The target is the NadR/Ttd14 AAA domain-containing protein from Eubacteriales.

Target sequence: MILALQGGMAVGKTTAARYVARHAPEVTVFFENNDEVIAQMRRRGLVKTHYPDYLEIQRLWLDHAVRRYQAAAACPHALLDYGPEEILFYTLHYPASAGHPDWDVAGPLARELEAARQCMPRRILFLDAADPQLRRRKEGDAARDRGFFDHTLTHLLPAKRAWFAALDRVDWLDTTALSPDQTGAAVLAWVQGCLAAEE

Starting minibinder sequence: SAEEEDEAMLRALRENVGTISRSQAERLARGLETGKPVVLRGRGPRSGFALKLYKYIARNRARMAPRMKRAMASVLRRFVRENFS

Here is the predicted structure of the unmutated complex.
């Protein structure tokens, strides 16, 4: 069974994934790992603000998402720290959010988008929190890129909530009033509940 | 005040409990009774009053007076007994 965690920045997704890895050894956790794609972008000199480069960057991300899902499919049980739906959402919504509503993405990337759409986790848990709480958690992280966080919260997160809320296989956990350990325990219980229902 | 908000939500729950699925009403009642986090499952309870109630309980249950949590759980449990037993 392949499960995925989704959510905006600062919801506690990666911390919860670590909690699952520690407490459920029967589940293979695929942590968020951006290093391969970032290294390819740097080696090729790809710049996100240049339309042809954006298409190449998103091909790299879509291929990464498919390969990662395929690796997860080889495990008895897997939890993805973000699934292919994250990359699908970002690829289609980022251009308009960044002032490029005229960029054609769906046509040039049709094959890559379709390949990612075939990579469907059995269930998804969307971690969410109230916007004031997300801002407070981000303020406590002095080393973070505040500009990117503010853009994502303002321009992408509302559409991301709507995107995932429209899917029947998506469950929802509000983390506003939860500590990191409480979030981890709730995610673990959700994972274990999904595995038990498989039977 | 927070107490006034809780009482307003209890009134809204009494008026709107019929819009909540059996399974979600049972999960919300258990979350109020046990204090454990509640997951909002699947498609049905993601809009309207069911979503509003879910968010309210998830964010406020730790600070609610025990009598308020019992009152809300009682409304949910009564609804399940009367309509799905």
């Amino acid at each position: 069974m392949i499960l995925a965690l989704q959510g905006g920045m600062a919801v506690g997704k990666t911390t919860a994934a670590r909690y699952v890895a520690r407490h459920a050894p029967e589940v293979t956790v695929f942590f968020e790992n951006n290093d391969e794609v970032i290294a390819q972008m740097r080696r090729r000199g790809l710049v996100k603000t240049h339309y042809p480069d954006y298409l190449e960057i998103q091909r790299l991300w879509l291929d990464h998402a498919v390969r990662r899902y395929q690796a997860a499919a080889a495990c008895p049980h897997a939890l993805l720290d973000y699934g292919p739906e994250e990359i699908l959402f970002y690829t289609l919504h980022y251009p308009a959010s960044a002032g490029h509503p005229d960029w054609d993405v769906a046509g040039p990337l049709a094959r890559e988008l379709e390949a990612a759409r075939q990579c469907m986790p059995r269930r998804i848990l969307f971690l969410d929190a109230a916007d004031p709480q997300l801002r407070r958690r981000k303020e406590g992280d002095a080393a973070r890129d505040r500009g990117f966080f503010d853009h994502t919260l303002t321009h992408l997160l509302p559409a991301k909530r709507a995107w995932f809320a429209a899917l029947d296989r998506v469950d929802w956990l509000d983390t506003t009033a939860l500590s990191p350990d409480q979030t981890g325990a709730a995610v673990l219980a959700w994972v274990q509940g999904c595995l038990a229902a498989e039977e | 005040s927070a107490e006034e908000e809780d009482e307003a939500m209890l009134r809204a729950l009494r008026e709107n409990v019929g819009t909540i699925s059996r399974s979600q009403a049972e999960r919300l009642a258990r979350g109020l009774e046990t204090g454990k986090p509640v997951v909002l499952r699947g498609r049905g309870p993601r809009s309207g009053f069911a979503l509003k109630l879910y968010k309210y309980i998830a964010r406020n249950r730790a600070r609610m007076a025990p009598r308020m949590k019992r009152a809300m759980a009682s409304v949910l449990r009564r609804f399940v007994r009367e309509n799905f037993s």

All structures and binding effects here were predicted rather than measured, and may be mistaken.

## Variant 1: G42K

Gly42, in a binder loop, made a backbone hydrogen bond to target Asp171. Its replacement by lysine was predicted to be beneficial, and the variant became the parent sequence. Lys42 kept that bond, added one to the backbone of target Ala165 and lay against Leu167 and Asp168. Binder Val39 also gained contact with target Leu125, and Leu51 and Tyr54 with Trp172, although Pro37 and Leu40 lost some packing. The long, positive side chain probably suited the acidic target loop.

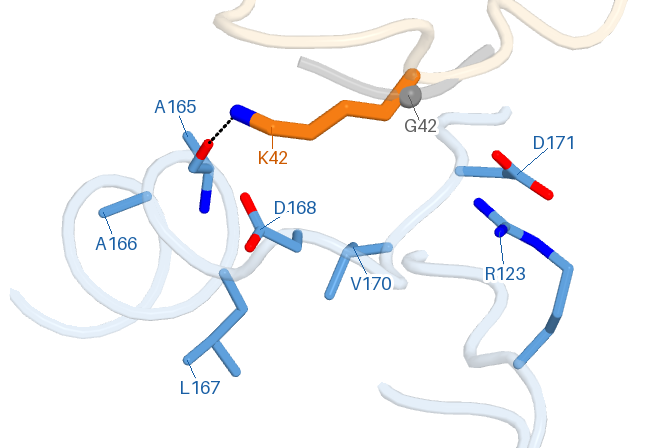
G42K near target Ala165, Leu167, Asp168 and Asp171, with the old side chain gray, the new one orange and target residues blue. Here and below, any dashes link polar atoms that lie close in one sampled model; the description keeps to bonds found in a majority of the models.

## Variant 2: K55T + R59Y

In the binder's third helix, Lys55 formed a salt bridge with target Asp128 and rested on Trp172. Binder Arg59 paired with target Asp128 and Asp174, touched Ala130 and hydrogen-bonded to Thr176. The double replacement ranked far worse than the parent sequence. No reliable binding arrangement emerged, possibly because both positive charges facing this acidic patch were gone.

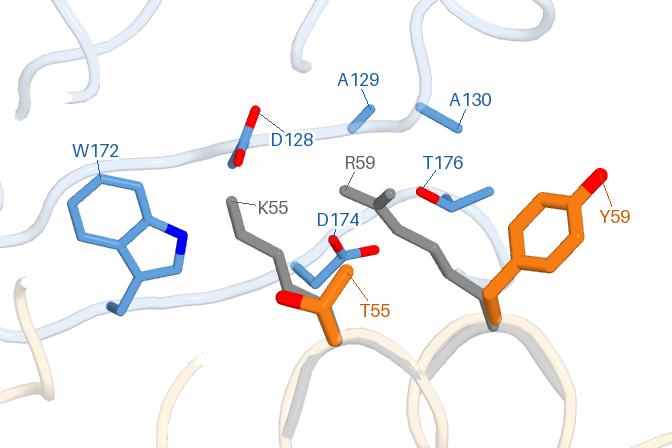
K55T + R59Y overlaid on the parent pose, with target Asp128, Trp172, Asp174 and Thr176.

## Variant 3: R59S

Here binder Arg59 alone, the partner of target Asp128 and Asp174, became serine. This was predicted to be strongly deleterious, and the binder could not be placed with confidence. Serine is short and uncharged, so the result suggested that arginine's reach and charge helped anchor the helix.

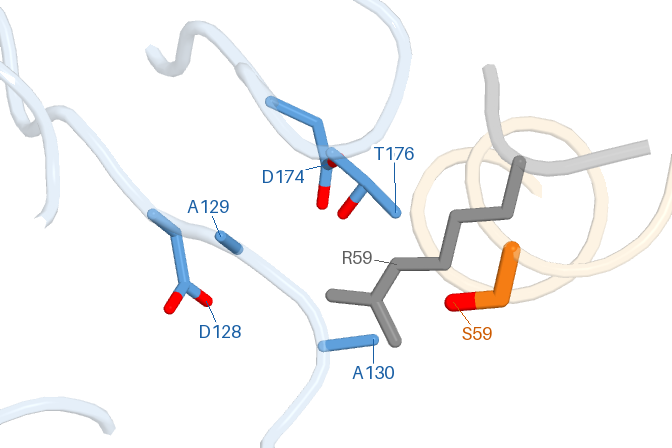
R59S beside target Asp128, Ala130, Asp174 and Thr176.

## Variant 4: R46W + A58H

Both replacements lay in the binder's third helix, where Arg46 hydrogen-bonded to the backbone of target Val170 and Ala58 sat against target Asp174. The variant ranked far worse, and its position on the target was uncertain. Either ring might have crowded the interface, but their effects could not be separated.

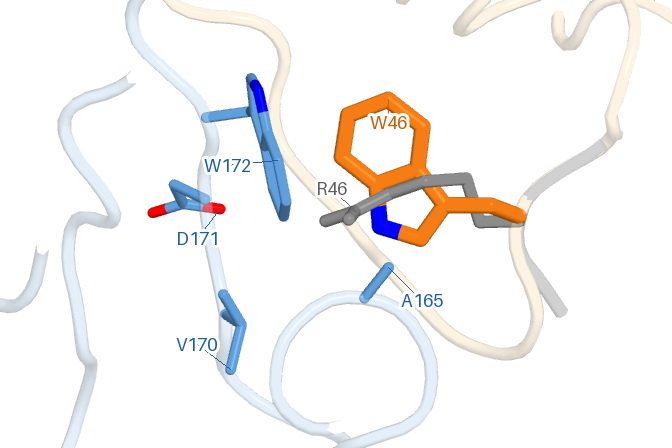
R46W with target Ala165, Val170, Asp171 and Trp172.

## Variant 5: L40I + R59W

Leu40, in the binder loop, shared a backbone hydrogen bond with target Trp172, while binder Arg59 engaged the acidic patch. Replacing both was predicted to be highly deleterious and gave no dependable complex. Tryptophan cannot form salt bridges, so losing arginine may have been enough, whatever isoleucine contributed.

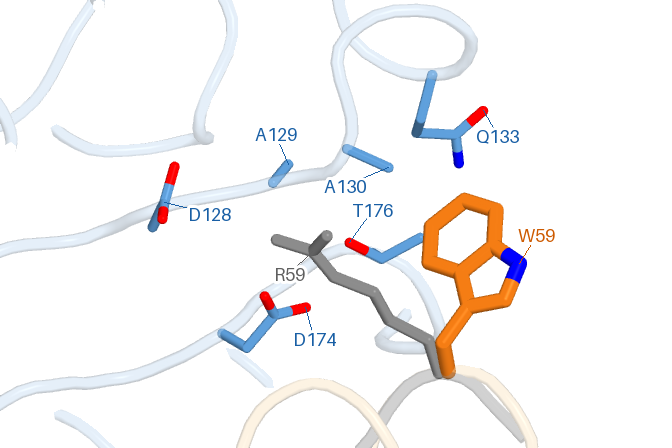
R59W superimposed on the parent pose, near target Asp128, Ala130, Asp174 and Thr176.

## Variant 6: R46Q + L51D

Binder Arg46 reached the backbone of target Val170, and Leu51, on the same helix, lay against target Trp172. With glutamine and aspartate in their places, the design ranked worse. Neither new residue held a steady contact, and binder Val39 and Lys42 lost packing, although Pro37 gained some. A carboxylate was probably a poor substitute for leucine beside an aromatic ring, but the lost hydrogen bond may also have mattered.

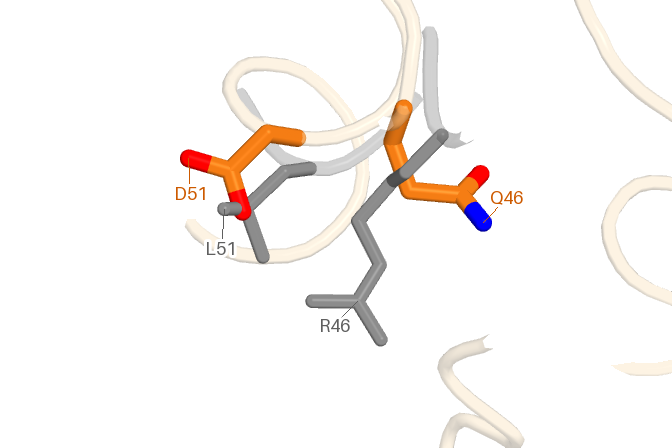
R46Q + L51D with the parent binder laid onto the new pose and no target residue near enough to draw.

## Variant 7: P37L

Pro37, a binder loop residue resting on target Leu178, became leucine. The predicted effect was strongly deleterious. Leu37 made no lasting contact, although neighboring Val38 now met target Ala186. Proline's ring restricts the backbone and may have held the loop in a shape that leucine could not maintain.

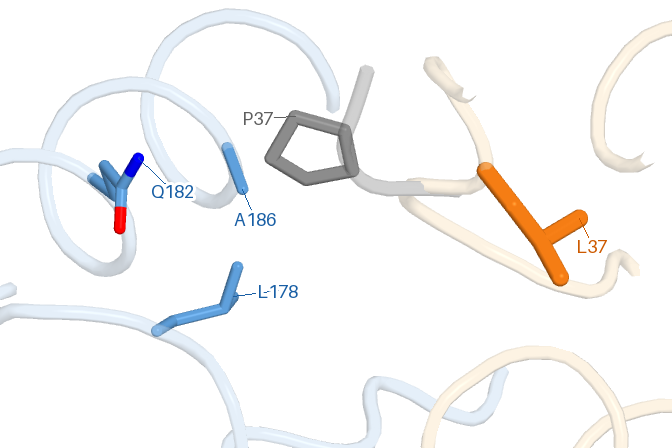
P37L near target Leu178, Gln182 and Ala186.

## Variant 8: K42S + P66A

Binder Lys42 touched target Ala165, Leu167, Asp168 and Asp171, whereas Pro66, in the fourth helix, had no steady target partner. This variant ranked better and became the parent sequence. Ser42 exchanged the lysine's contacts for a backbone-to-backbone hydrogen bond with target Val170. Binder Pro45 settled against target Ala166, while Arg59 lost its hydrogen bond to Thr176. Either the added backbone pairing or alanine's greater helix propensity could have helped.

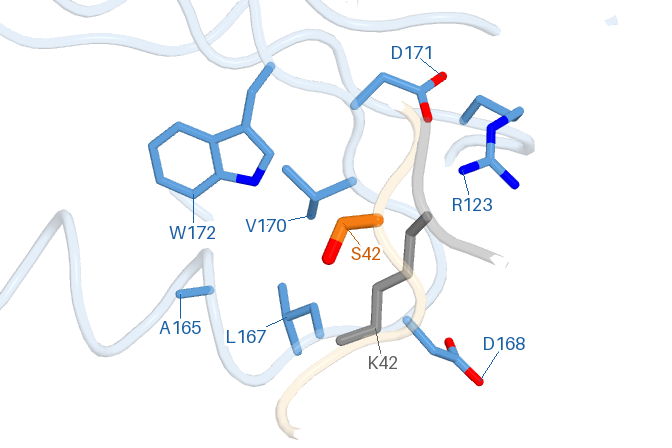
K42S among target Ala165, Asp168, Val170 and Asp171.

## Variant 9: V39L + P45M

In the binder loop, Val39 nestled among target Leu125, Asp171, Leu173 and Trp190, while Pro45, in the third helix, met target Ala166. The pair of replacements ranked far worse. Leu39 only grazed the target, Met45 had no steady contact, and the binder shifted. Its loop gained hydrogen bonds, but Leu51 and Tyr54 lost contacts with target Trp172 and Leu173. Leucine may have been too long for valine's site, though methionine could also have contributed.

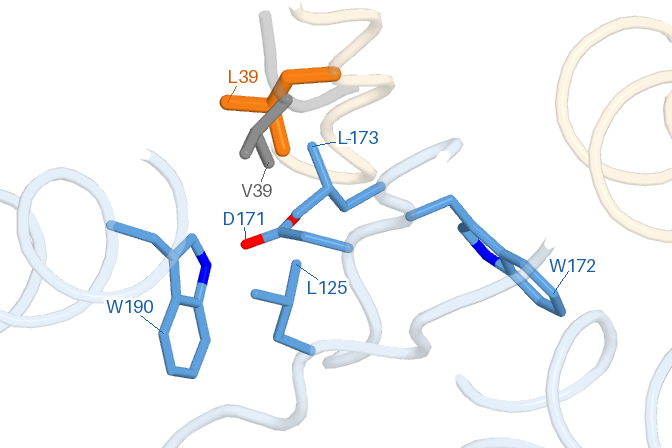
V39L with target Leu125, Asp171, Leu173 and Trp190.

## Variant 10: P37L + Y54K

Binder Pro37 touched target Leu178. Tyr54, in the third helix, lay along target Trp172, Leu173 and Asp174 and hydrogen-bonded to that strand's backbone. Changing both was predicted to be severely deleterious, and no convincing placement was found. Lysine lacks tyrosine's ring and hydroxyl, but P37L had already been costly alone, so the share due to Y54K remained unknown.

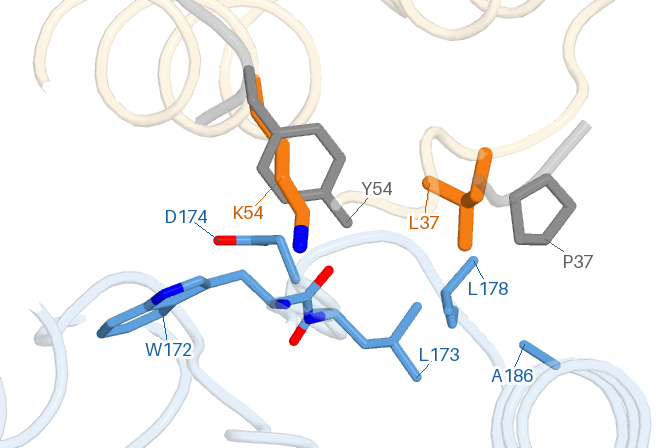
P37L + Y54K overlaid on the parent pose, with target Trp172, Leu173, Asp174 and Leu178.

## Variant 11: S42Y + P45M

Binder Ser42 paired with the backbone of target Val170, and Pro45 rested on target Ala166. Introducing tyrosine and methionine made the design rank far worse. Tyr42 lay against target Ala165 without the backbone bond, Met45 merely brushed the same alanine, and binder Arg41 lost its packing against target Asp171. The larger side chains together may have kept the backbones apart.

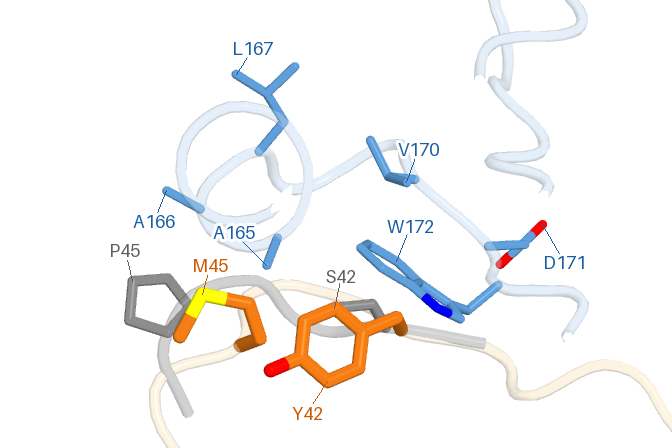
S42Y + P45M beside target Ala165, Ala166 and Val170.

## Variant 12: S42T + L51F

These replacements enlarged binder Ser42, bonded to target Val170, and Leu51, in contact with target Trp172. Together they were predicted to be strongly deleterious. Both new residues kept those interactions, and Thr42 added more, so the local contacts did not explain the result. The cost may have arisen elsewhere, as binder Val39, Pro45 and Tyr54 parted from target Trp190, Ala166 and Leu173, respectively.

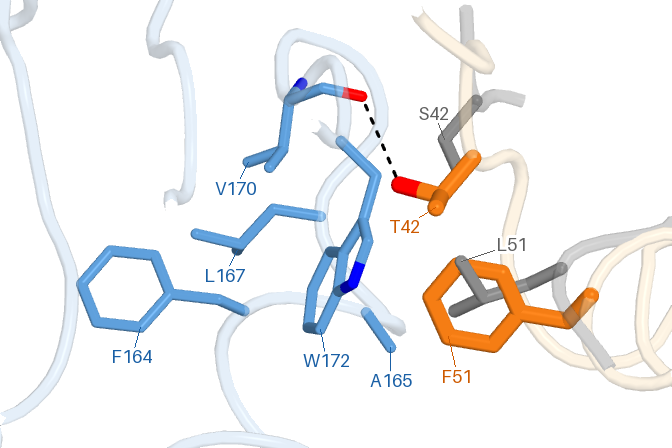
S42T + L51F near target Ala165, Val170 and Trp172.

## Variant 13: I20L + S42Y

Ile20, in a binder loop, had no steady target contact, while Ser42 made its backbone bond to target Val170. The variant ranked worse than the parent sequence. Leu20 stayed out of the interface, and Tyr42 kept the bond while adding packing and a hydrogen bond to target Ala165. Binder Arg41 again lost its packing against target Asp171, hinting that tyrosine disturbed its neighbor, although an effect of I20L could not be excluded.

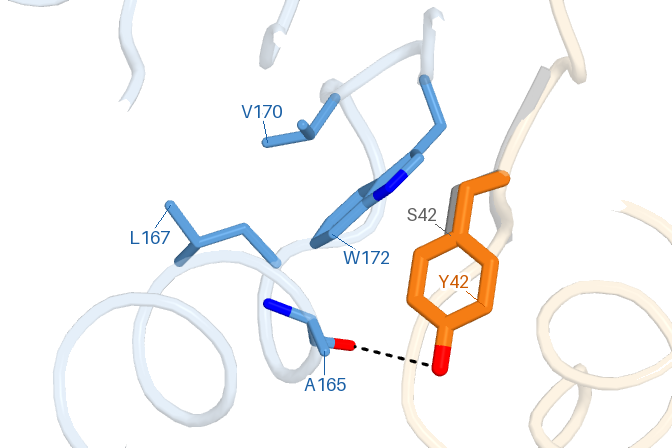
S42Y with target Ala165, Leu167, Val170 and Trp172.

## Variant 14: R41V + K55V

Binder Arg41 lay against target Asp171, and binder Lys55 paired with target Asp128 and touched Trp172. Each also sat near a positive target residue, Arg123 and Arg161, respectively. Valine at both positions ranked far worse, leaving the complex poorly defined. The lost contacts with the aspartates presumably outweighed any relief from repulsion.

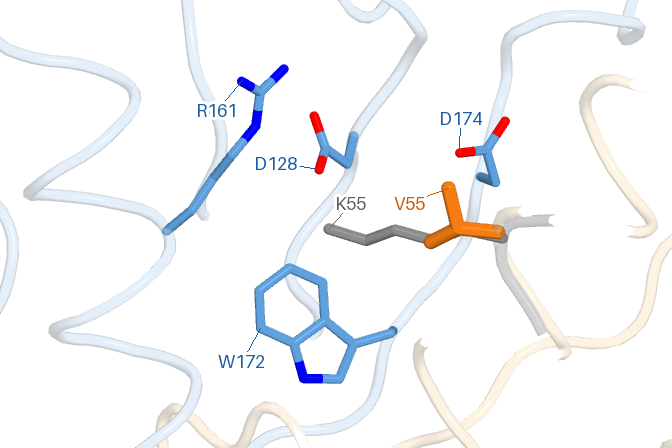
K55V superimposed on the parent pose, with target Asp128, Arg161, Trp172 and Asp174.

## Variant 15: G18P + S42G

Gly18, in the binder's first helix, held no steady target contact, and Ser42 paired with the backbone of target Val170. The combination was predicted to be beneficial and was carried forward as the parent sequence. Gly42 kept that pairing and regained its backbone bond to target Asp171, although binder Val39 and Arg41 lost packing against that aspartate. Glycine's flexibility may have eased the backbone fit, or Pro18, which made no steady contact, may have acted through the binder's fold.

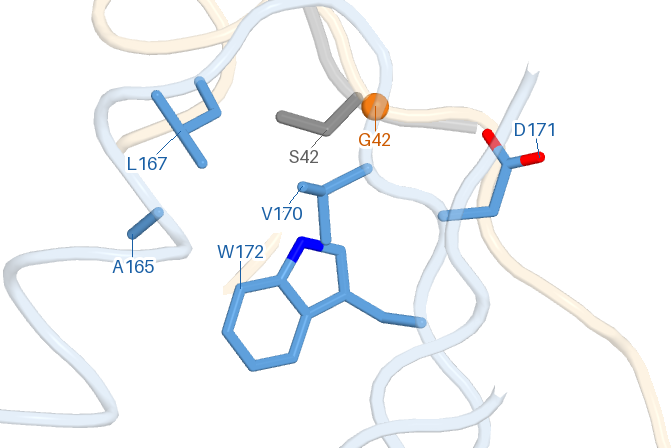
S42G beside target Val170, Asp171 and Trp172.

## Variant 16: L51M + R59L

Binder Leu51 touched target Trp172, while Arg59 formed a salt bridge with target Asp174 and lay against Ala130 and Thr176. This variant ranked far worse and could not be positioned reliably. Methionine's role was unresolved, but a nonpolar leucine facing aspartate was a plausible cause.

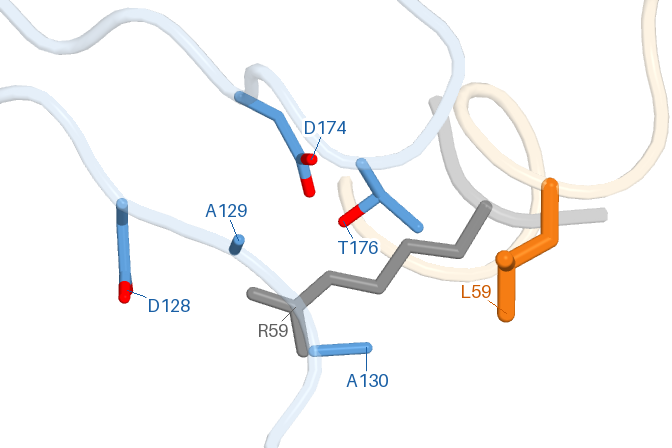
R59L near target Asp128, Ala130, Asp174 and Thr176.

## Variant 17: P37I + R59Y

Isoleucine replaced binder Pro37, which rested on target Leu178, and tyrosine replaced Arg59, the partner of target Asp174. A strongly deleterious effect was predicted, with no trustworthy binding geometry. Each position had been sensitive when changed alone, so both the loop's shape and the missing charge may have contributed.

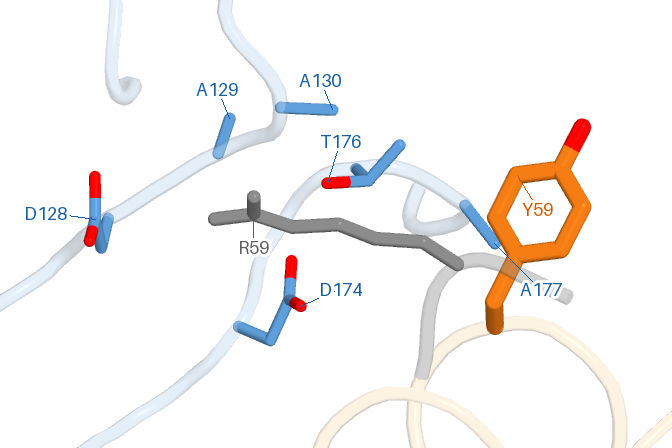
R59Y with target Asp128, Ala130, Asp174 and Thr176.

## The resulting design

The best design was variant 15: SAEEEDEAMLRALRENVPTISRSQAERLARGLETGKPVVLRGRGPRSGFALKLYKYIARNRARMAARMKRAMASVLRRFVRENFS

It ranked far better than the starting sequence, and its interface was predicted with confidence. Because position 42 had returned to glycine, the net change was only G18P + P66A. Neither residue steadily touched the target, so their contacts could not explain the gain, which may have come from the binder's shape or rigidity.

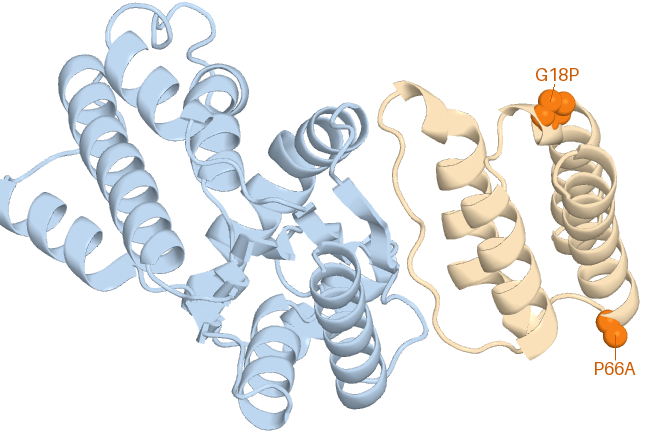
The whole final complex, with the target pale blue, the binder pale orange and the side chains of G18P + P66A as orange spheres.

The predictions favored a binder loop that paired with the target's strand, joining the backbones of binder Leu40 and Gly42 to those of target Trp172 and Val170. That loop also presented a rigid Pro37 to target Leu178, a compact, hydrophobic Val39 to target Leu125, Leu173 and Trp190, and a positive Arg41 to target Asp171. Position 42 allowed some variety: glycine, lysine and serine each appeared in an improved variant, whereas tyrosine and threonine appeared only in double replacements that ranked worse.

On the binder's third helix, the favored pattern was small residues at Pro45 and Ala58, a nonpolar Leu51 and an aromatic, hydrogen-bonding Tyr54 against target Trp172, and long, positive Lys55 and Arg59 facing target Asp128 and Asp174. The evidence was clearest for Pro37 and Arg59, whose single replacements were costly; most other preferences rested on paired changes. Overall, the predictions argued against removing those positive charges, placing an acid against target Trp172 or enlarging closely fitted side chains, and favored keeping this interface while exploring positions outside it.